Reading the interface between a minibinder and a Halalkalibacter transcriptional regulator

The starting design is a 69-residue minibinder that lays its second helix, and the loop just before it, against a mostly helical surface of a transcriptional regulator from Halalkalibacter. All structures and binding outcomes here come from computation, not measurement.

The target sequence, possibly one domain of the protein: MKKEVLTKKTLLSWLVLHRIYLGEETNAISTNLPLYFSLFKRSSTIRSKVNNLYKSLTYQGYLMPSYHHPQKPFTITMTGKEYLKVQCREWRRVIEAHLMCLDQTVQRCHSATAERFKSSLTEVDFPFIGQYLEYKKVLPFLIMKVMQGKSEACSASDLRQQLLKQFGWVCSMPTLTRLVEELVEGKELILINQQPDLKLYDRAGGNEAVFHDFRTEAIAALEAGREKLEEVRDYLNRYDFL

The starting binder: NLEKILEKYLRKMEKLIKKTKKKMKKYPPEEDMDPKEKGDYLEDIEDFELEALVLYIDYKAEVERELNQ

A model of the two together, with the target as the first chain:
């Protein structure tokens, strides 16, 4: 049986299968999916995507046709039931790891002292982070937080290593460099251009009100992501003993 | 008529590939993507994989019907 990486798509597929297992009519499933998780936006394509999922789930052997009830044209197979159970158990663990990462990030947004971040997330998990978290509202503050704690100027590469160490996740080097340069343009950081081949960045001399605004925005974005994850966690926990 | 069934499948797959390539033009190289771009990119790839699988499923079903006539 295939273990799947948690994404918006694989979660949707699992949820569709679970609603069929619970006996929900296919017309209601298409309508109700966005109501179960706020992660799923209403979309003009959601009905088409769900219809495709019925076909793929049948092809994978998780569903089979049923001819006894016209509004329930599929029934779940034994393989499908095992898939629901295995993925539910695995994804509960993964969701808790994401929530732990967010909680530690929020704590560090408030704390002057940074303990070493403890995270079980890996790079395979990072795409899902982008599906629930508004990164561009979070990273500017995290960059400023790291710089505030340093006694001397640092390179973007050093900054990336510190972000990963202190918060357990990070963007690519090109994206980080772009965000740092935007902060220099906004006069939140300064570029110390003492060597042609090495750019070093330092604090621009803080504006406390601006720093507070960055922190407020970052915390709000982290909390919004947390709410989306809590919905998924609560759903998975409710059906764990299946 | 198996040849017509195959040509129909190939035309639909070509349309899907062209549609997907147009969507992919907006993305930087994978190593340069930020997490939101990676998430969006993954979603677009997963949509392509699902649609491609469905085209194959439909093709296979048509072939089976033709062979069982």
């Amino acid at each position: 049986m295939k273990k799947e990486v948690l994404t918006k798509k694989t979660l949707l597929s699992w949820l569709v299968l679970h609603r069929i297992y619970l006996g929900e009519e296919t017309n209601a499933i298409s309508t109700n999916l966005p109501l179960y998780f706020s992660l799923f936006k209403r979309s003009s394509t959601i009905r088409s995507k769900v219809n495709n999922l019925y076909k793929s789930l049948t092809y994978q052997g998780y569903l089979m046709p049923s001819y006894h009830h016209p509004q329930k044209p599929f029934t779940i197979t034994m393989t499908g039931k095992e898939y629901l159970k295995v993925q539910c158990r695995e994804w509960r663990r993964v969701i808790e790891a994401h929530l732990m990462c967010l909680d530690q990030t929020v704590q560090r947004c408030h704390s002057a002292t940074a303990e070493r971040f403890k995270s079980s997330l890996t790079e395979v998990d990072f795409p899902f982070i982008g599906q629930y978290l508004e990164y561009k509202k979070v990273l500017p503050f995290l960059i400023m937080k790291v710089m505030q704690g340093k006694s001397e100027a640092c390179s973007a590469s050093d900054l990336r290593q510190q972000l990963l160490k202190q918060f357990g996740w990070v963007c690519s080097m090109p994206t980080l460099t772009r965000l740092v340069e935007e902060l220099v343009e906004g006069k939140e950081l300064i570029l110390i251009n003492q060597q042609p081949d090495l750019k070093l960045y330092d604090r621009a001399g803080g504006n406390e009100a601006v720093f507070h605004d960055f922190r407020t925005e970052a915390i709000a974005a982290l909390e919004a992501g947390r709410e989306k994850l809590e919905e998924v966690r609560d759903y998975l926990n409710r059906y764990d003993f299946l | 008529n198996l040849e017509k069934i195959l040509e129909k499948y190939l035309r639909k797959m070509e349309k899907l590939i062209k549609k997907t390539k147009k969507k992919m033009k907006k993305y930087p190289p994978e190593e340069d993507m930020d997490p939101k771009e990676k998430g969006d990119y993954l979603e677009d790839i997963e949509d392509f994989e699902l649609e491609a699988l469905v085209l194959y499923i439909d093709y296979k079903a048509e072939v089976e019907r033709e062979l069982n006539q």

At one end, binder Asp32, Asp34 and Pro35 rest against target Pro174, Thr175, Tyr135 and Cys171. The backbone of binder Gly39 hydrogen bonds to target Gln131, and binder Leu42 lies on target Pro127. Binder Glu43, Asp47 and Asp58 form salt bridges with target Lys8, Lys49 and Lys55, while binder Glu46 hydrogen bonds to target Thr7. Binder Leu50, Leu53, Val54 and Ile57 cover the target helix running from Asn52 to Tyr59. Each step mutates the binder and is compared with the parent, the best design so far.

When Lys38Arg/Asp47Ala is applied, binding should weaken greatly. The variant has no reliable modelled placement on the target. In the parent, binder Lys38 only grazes target Pro127, whereas binder Asp47 pairs with target Lys49. Alanine cannot form that salt bridge, a plausible cause, though the two mutations are not separated. The starting design stays the parent.

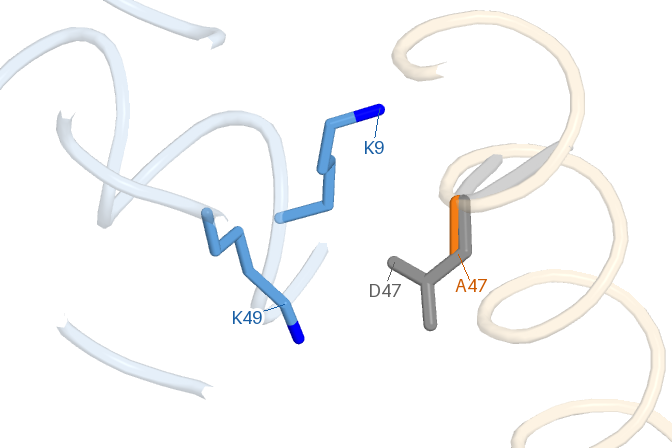
Asp47Ala near target Lys9 and Lys49, with the variant laid onto the parent's pose, the old side chain gray, the new one orange and target residues blue. Each close-up shows one of several predicted models, with close polar atoms joined by dashes; the discussion ignores those that don't recur across predictions.

Due to Lys36Gln, the predicted interaction is reinforced. The binder's lysine brushes target Gly130, and the glutamine brushes both Gly130 and Glu134. Such faint contacts explain little, but shedding a positive charge may help against a site rich in lysines. This variant becomes the parent.

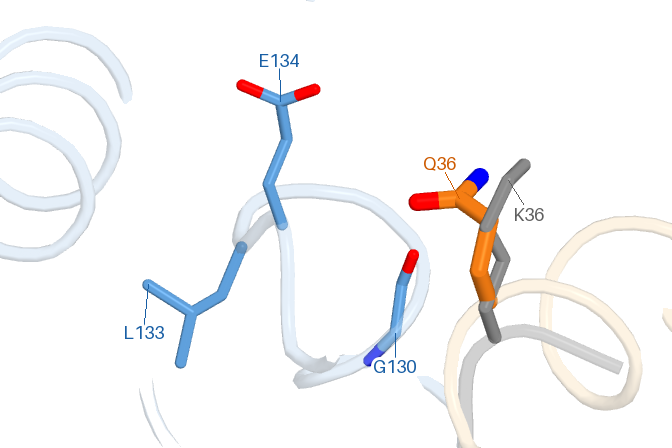
Lys36Gln beside target Gly130, Leu133 and Glu134.

With Pro35Leu/Gly39Val in place, predicted binding falls sharply. Binder Leu35 still meets target Tyr135, adding a backbone hydrogen bond, and trades Cys171 for Thr175. Binder Val39 presses on target Gly130 and loses the glycine's backbone bond to Gln131. Binder Asp32 gains a backbone bond to target Arg178, but binder Leu42 and Glu46 both lose target Thr7. The added bulk may lever the helix out of position, and neither mutation is kept.

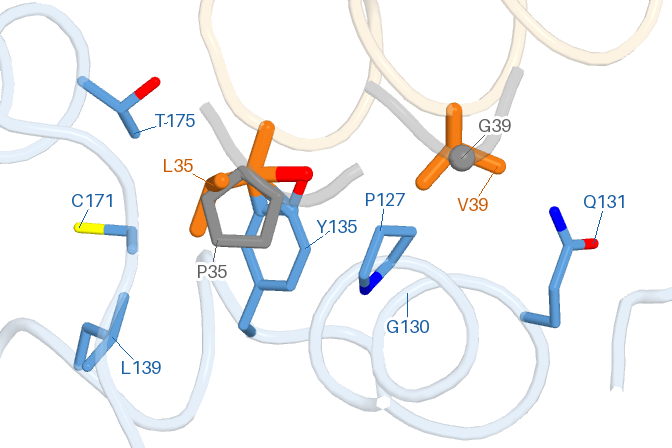
Pro35Leu/Gly39Val with target Gly130, Gln131, Tyr135, Cys171 and Thr175.

The predicted effect of Glu46Asp/Leu53Phe on binding is detrimental. Binder Asp46, one carbon shorter than glutamate, stays against target Lys9 but loses the hydrogen bond to Thr7, and binder Leu42 also leaves Thr7. Binder Phe53 covers the same target Ser56 and Tyr59 as leucine, so its ring finds no new partner. Either mutation could be responsible, and the parent stands.

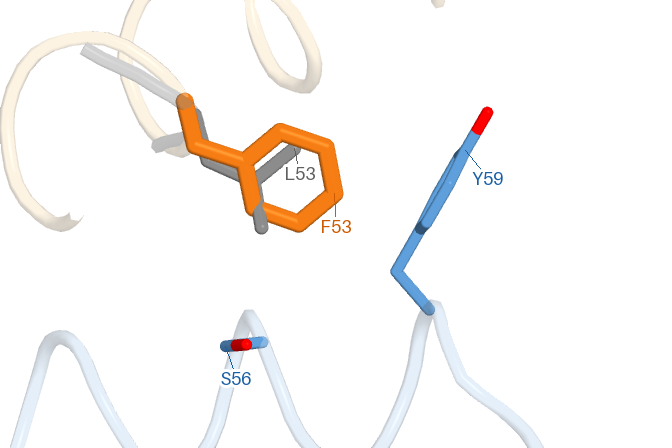
Leu53Phe beside target Ser56 and Tyr59.

Given Glu51Ser/Val54Gln, the model expects greatly diminished binding and cannot place the binder with confidence. In the parent, binder Glu51 just reaches target Asn52, while binder Val54 nestles against Asn52 and Lys55. A long polar side chain may fit poorly in the valine's place, although the pair also removes a negative charge. Both are discarded.

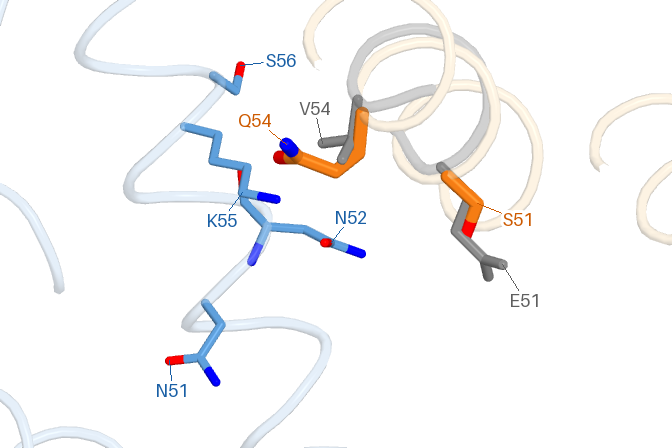
Glu51Ser/Val54Gln, laid onto the parent's pose, near target Asn52, Lys55 and Ser56.

Against the parent, Tyr56Leu is predicted to bind more weakly. The binder's tyrosine lightly touches target Tyr59, and leucine holds no consistent contact. An aromatic ring may be useful at this edge, though so light a touch is thin evidence. The tyrosine stays.

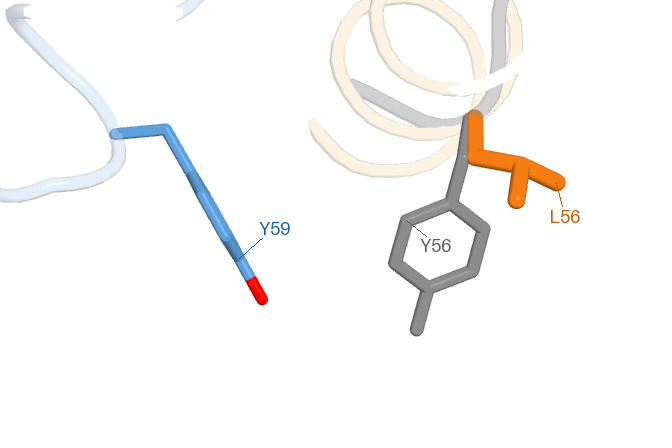
Tyr56Leu near target Tyr59.

When Glu43Asp/Tyr56Met is applied, predicted binding should persist about unchanged. Binder Asp43 gives up the glutamate's salt bridges to target Lys8 and Lys49 and hydrogen bonds to Gln131 instead. Binder Met56 loses the light touch on target Tyr59. The new bond may offset the losses, so neither these bridges nor the ring appears indispensable. The parent is retained.

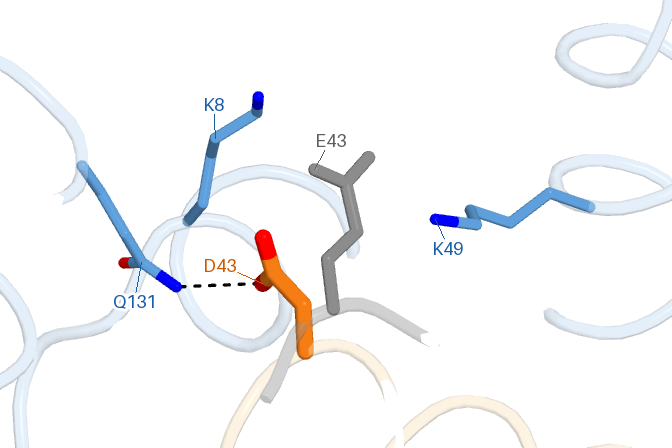
Glu43Asp among target Lys8, Lys49 and Gln131.

Due to Asp32Glu/Ile57Asp, the predicted interaction is severely undermined, leaving no trustworthy pose. In the parent, binder Asp32 only skims target Ser172, Pro174 and Thr175, while binder Ile57 lies against Tyr59. Replacing a hydrophobic partner of that ring with a short carboxylate seems the likelier cause, but it is not tested alone. The pair is dropped.

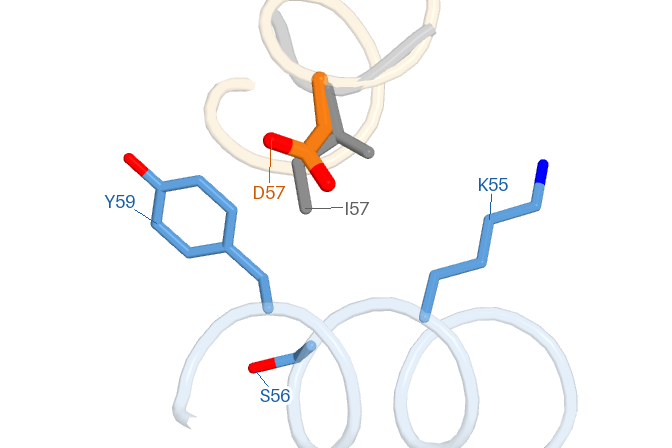
Ile57Asp, laid onto the parent's pose, near target Lys55, Ser56 and Tyr59.

With Lys38Ala/Leu42Gln in place, predicted binding rises. Binder Lys38 has no stable contact in this parent, and alanine comes lightly against target Phe126 and Pro127. Binder Gln42 keeps the leucine's contact with target Pro127 but not with Thr7. These shifts do not clearly explain the gain; removing another positive charge may contribute. Both mutations join Gln36 in the new parent.

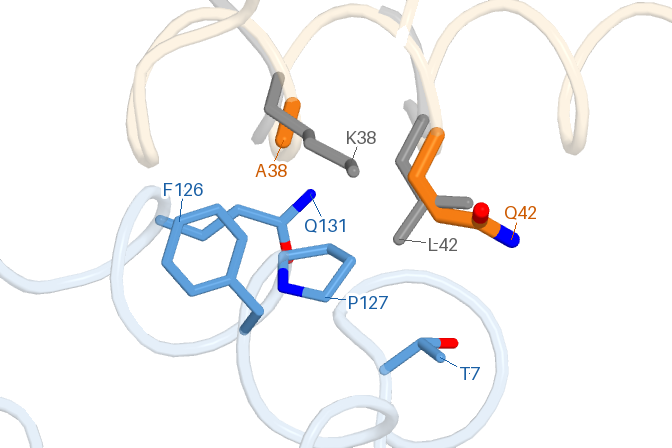
Lys38Ala/Leu42Gln with target Thr7, Phe126, Pro127 and Gln131.

The predicted effect of Leu53Lys on binding is strongly detrimental. Binder Lys53 hydrogen bonds to target Ser56 but gives up the leucine's packing on Ser56 and Tyr59, and binder Ile57 loses contact with target Lys55. Lost packing and an added positive charge facing a lysine-rich surface probably outweigh the new bond. The parent keeps leucine.

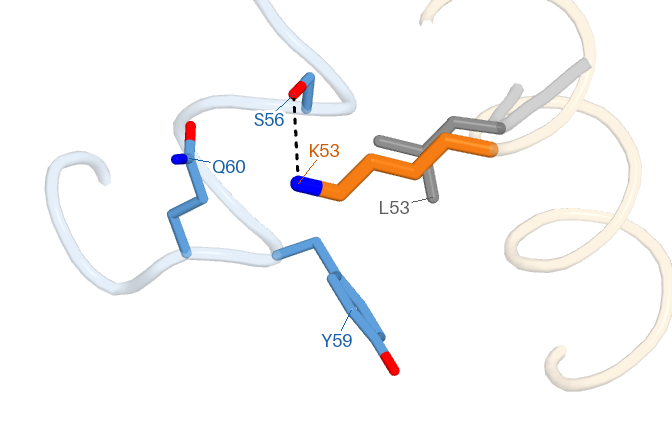
Leu53Lys beside target Ser56, Tyr59 and Gln60.

Given Glu46Tyr, the model expects diminished binding. The binder's glutamate lies against target Thr7 and Lys9 and hydrogen bonds to Thr7, while tyrosine keeps only the Lys9 contact. Binder Ala38 settles onto target Pro127, apparently without compensating. A bulky neutral ring may suit this spot beside a lysine less well than an acid. The glutamate stays.

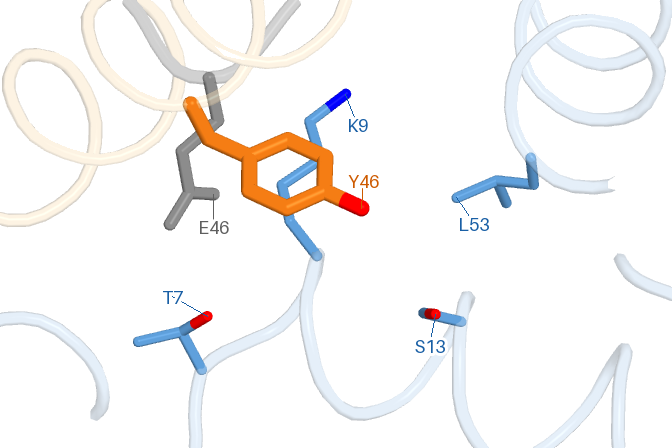
Glu46Tyr with target Thr7, Lys9, Ser13 and Leu53.

Against the parent, Gln36Leu/Leu50Met is predicted to bind far more weakly. Binder Leu36 replaces faint contacts with packing on target Phe126, Ile129, Tyr135, Trp169 and Cys171. Binder Met50 keeps target Asn52 and Leu53 and adds Lys9. Binder Asp34 and Ala38 also gain contacts, while binder Gln42 leaves target Pro127. The contacts do not explain the loss, a reminder that touching more residues need not mean a better fit. Neither mutation is carried forward.

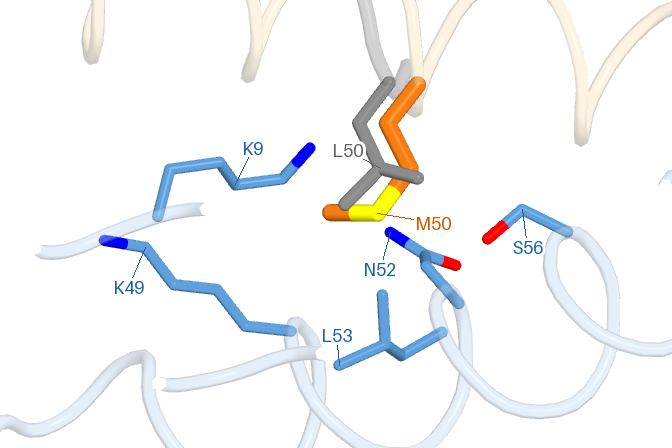
Leu50Met among target Lys9, Lys49, Asn52, Leu53 and Ser56.

When Leu53Glu/Tyr56Trp is applied, predicted binding should strengthen. Binder Glu53 loses the leucine's contact with target Tyr59 but both lies against Ser56 and hydrogen bonds to it. Binder Trp56 grazes target Tyr59, as tyrosine does. Since lysine at position 53 also bonds to Ser56 and fares poorly, charge may matter more than the bond, though the tryptophan could share the credit. This variant becomes the parent.

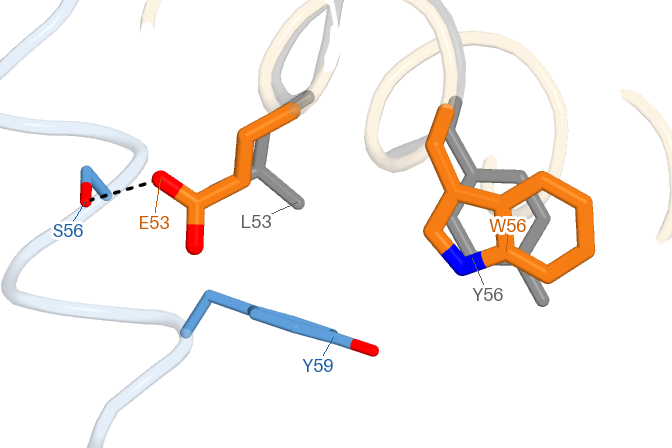
Leu53Glu/Tyr56Trp beside target Ser56 and Tyr59.

Due to Glu46Asp alone, predicted binding is essentially undisturbed. Binder Asp46 still rests on target Lys9 but loses Thr7 and a hydrogen bond to the Lys9 backbone, and binder Glu43 stops packing on target Lys8. Keeping an acid here may therefore matter more than keeping those bonds. This also casts suspicion on Phe53 in the earlier pair, although the parent has since changed. Glutamate is retained.

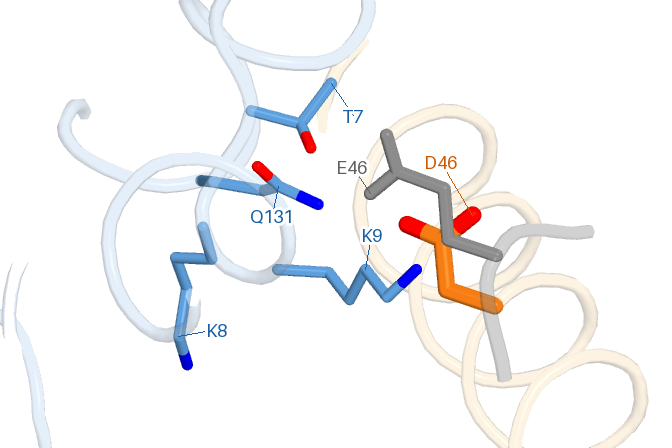
Glu46Asp with target Thr7, Lys8, Lys9 and Gln131.

With Asn1Gly/Glu37Asp in place, predicted binding falls. Binder position 1 has no lasting target contact in either form, and position 37 merely trades a light touch on target Thr175 for one on Ser172. The contacts offer no explanation, though both new residues generally favor helices less. The parent stands.

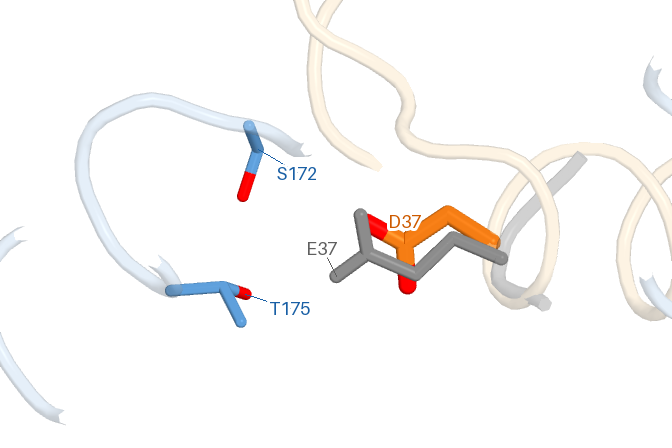
Glu37Asp near target Ser172 and Thr175.

The predicted effect of Glu37Arg on binding is about neutral. Binder Arg37 loses the faint contact with target Thr175, while binder Asp34 gains a hydrogen bond to target Tyr135 and binder Gln36 settles against that ring. Positive charge thus seems tolerable at this peripheral position. The mutation is not kept.

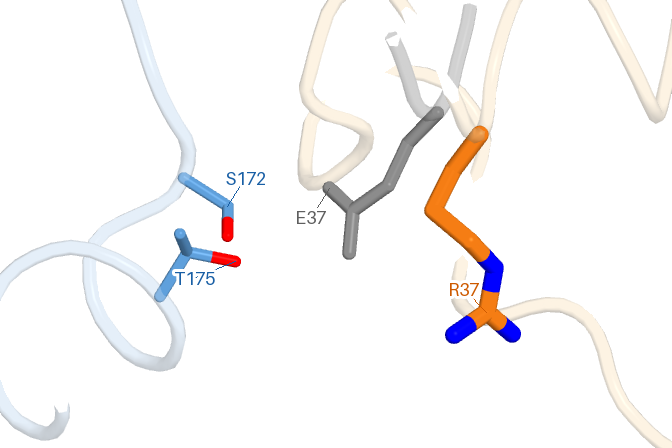
Glu37Arg near target Ser172 and Thr175.

The best design overall carries Lys36Gln/Lys38Ala/Leu42Gln/Leu53Glu/Tyr56Trp. It is predicted to bind far better than the starting design, with a confidently modelled interface.

Its sequence: NLEKILEKYLRKMEKLIKKTKKKMKKYPPEEDMDPQEAGDYQEDIEDFELEAEVLWIDYKAEVERELNQ

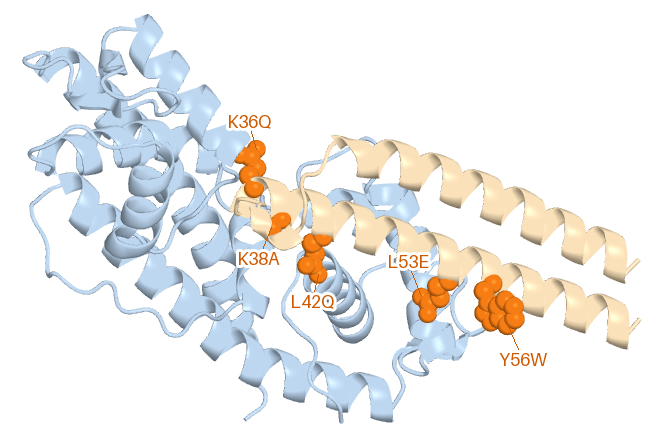
The whole final complex, with the target pale blue, the binder pale orange and side chains that differ from the start as orange spheres.

For this target, the predictions favor a helix that presents acids to a lysine-rich surface. Binder Glu43, Asp47 and Asp58 pair with target Lys8, Lys49 and Lys55, and binder Glu46 meets target Thr7 and Lys9. Aspartate appears tolerable at positions 43 and 46. Binder Leu50, Val54 and Ile57 supply aliphatic packing from target Asn52 to Tyr59, with binder Glu53 bonding to target Ser56 and an aromatic residue at binder position 56 along the edge. At the other end, the favored binder keeps Asp34 and Pro35 against target Tyr135, Gly39 close to target Gln131, and neutral Gln36, Ala38 and Gln42 nearby.

The predictions most directly disfavor lysine at binder positions 36 and 53, tyrosine at 46 and leucine at 56. Paired mutations also suggest, less certainly, avoiding added bulk at 35 and 39, leucine at 36 together with methionine at 50, loss of the acid at 47, and polar replacements at 54 and 57.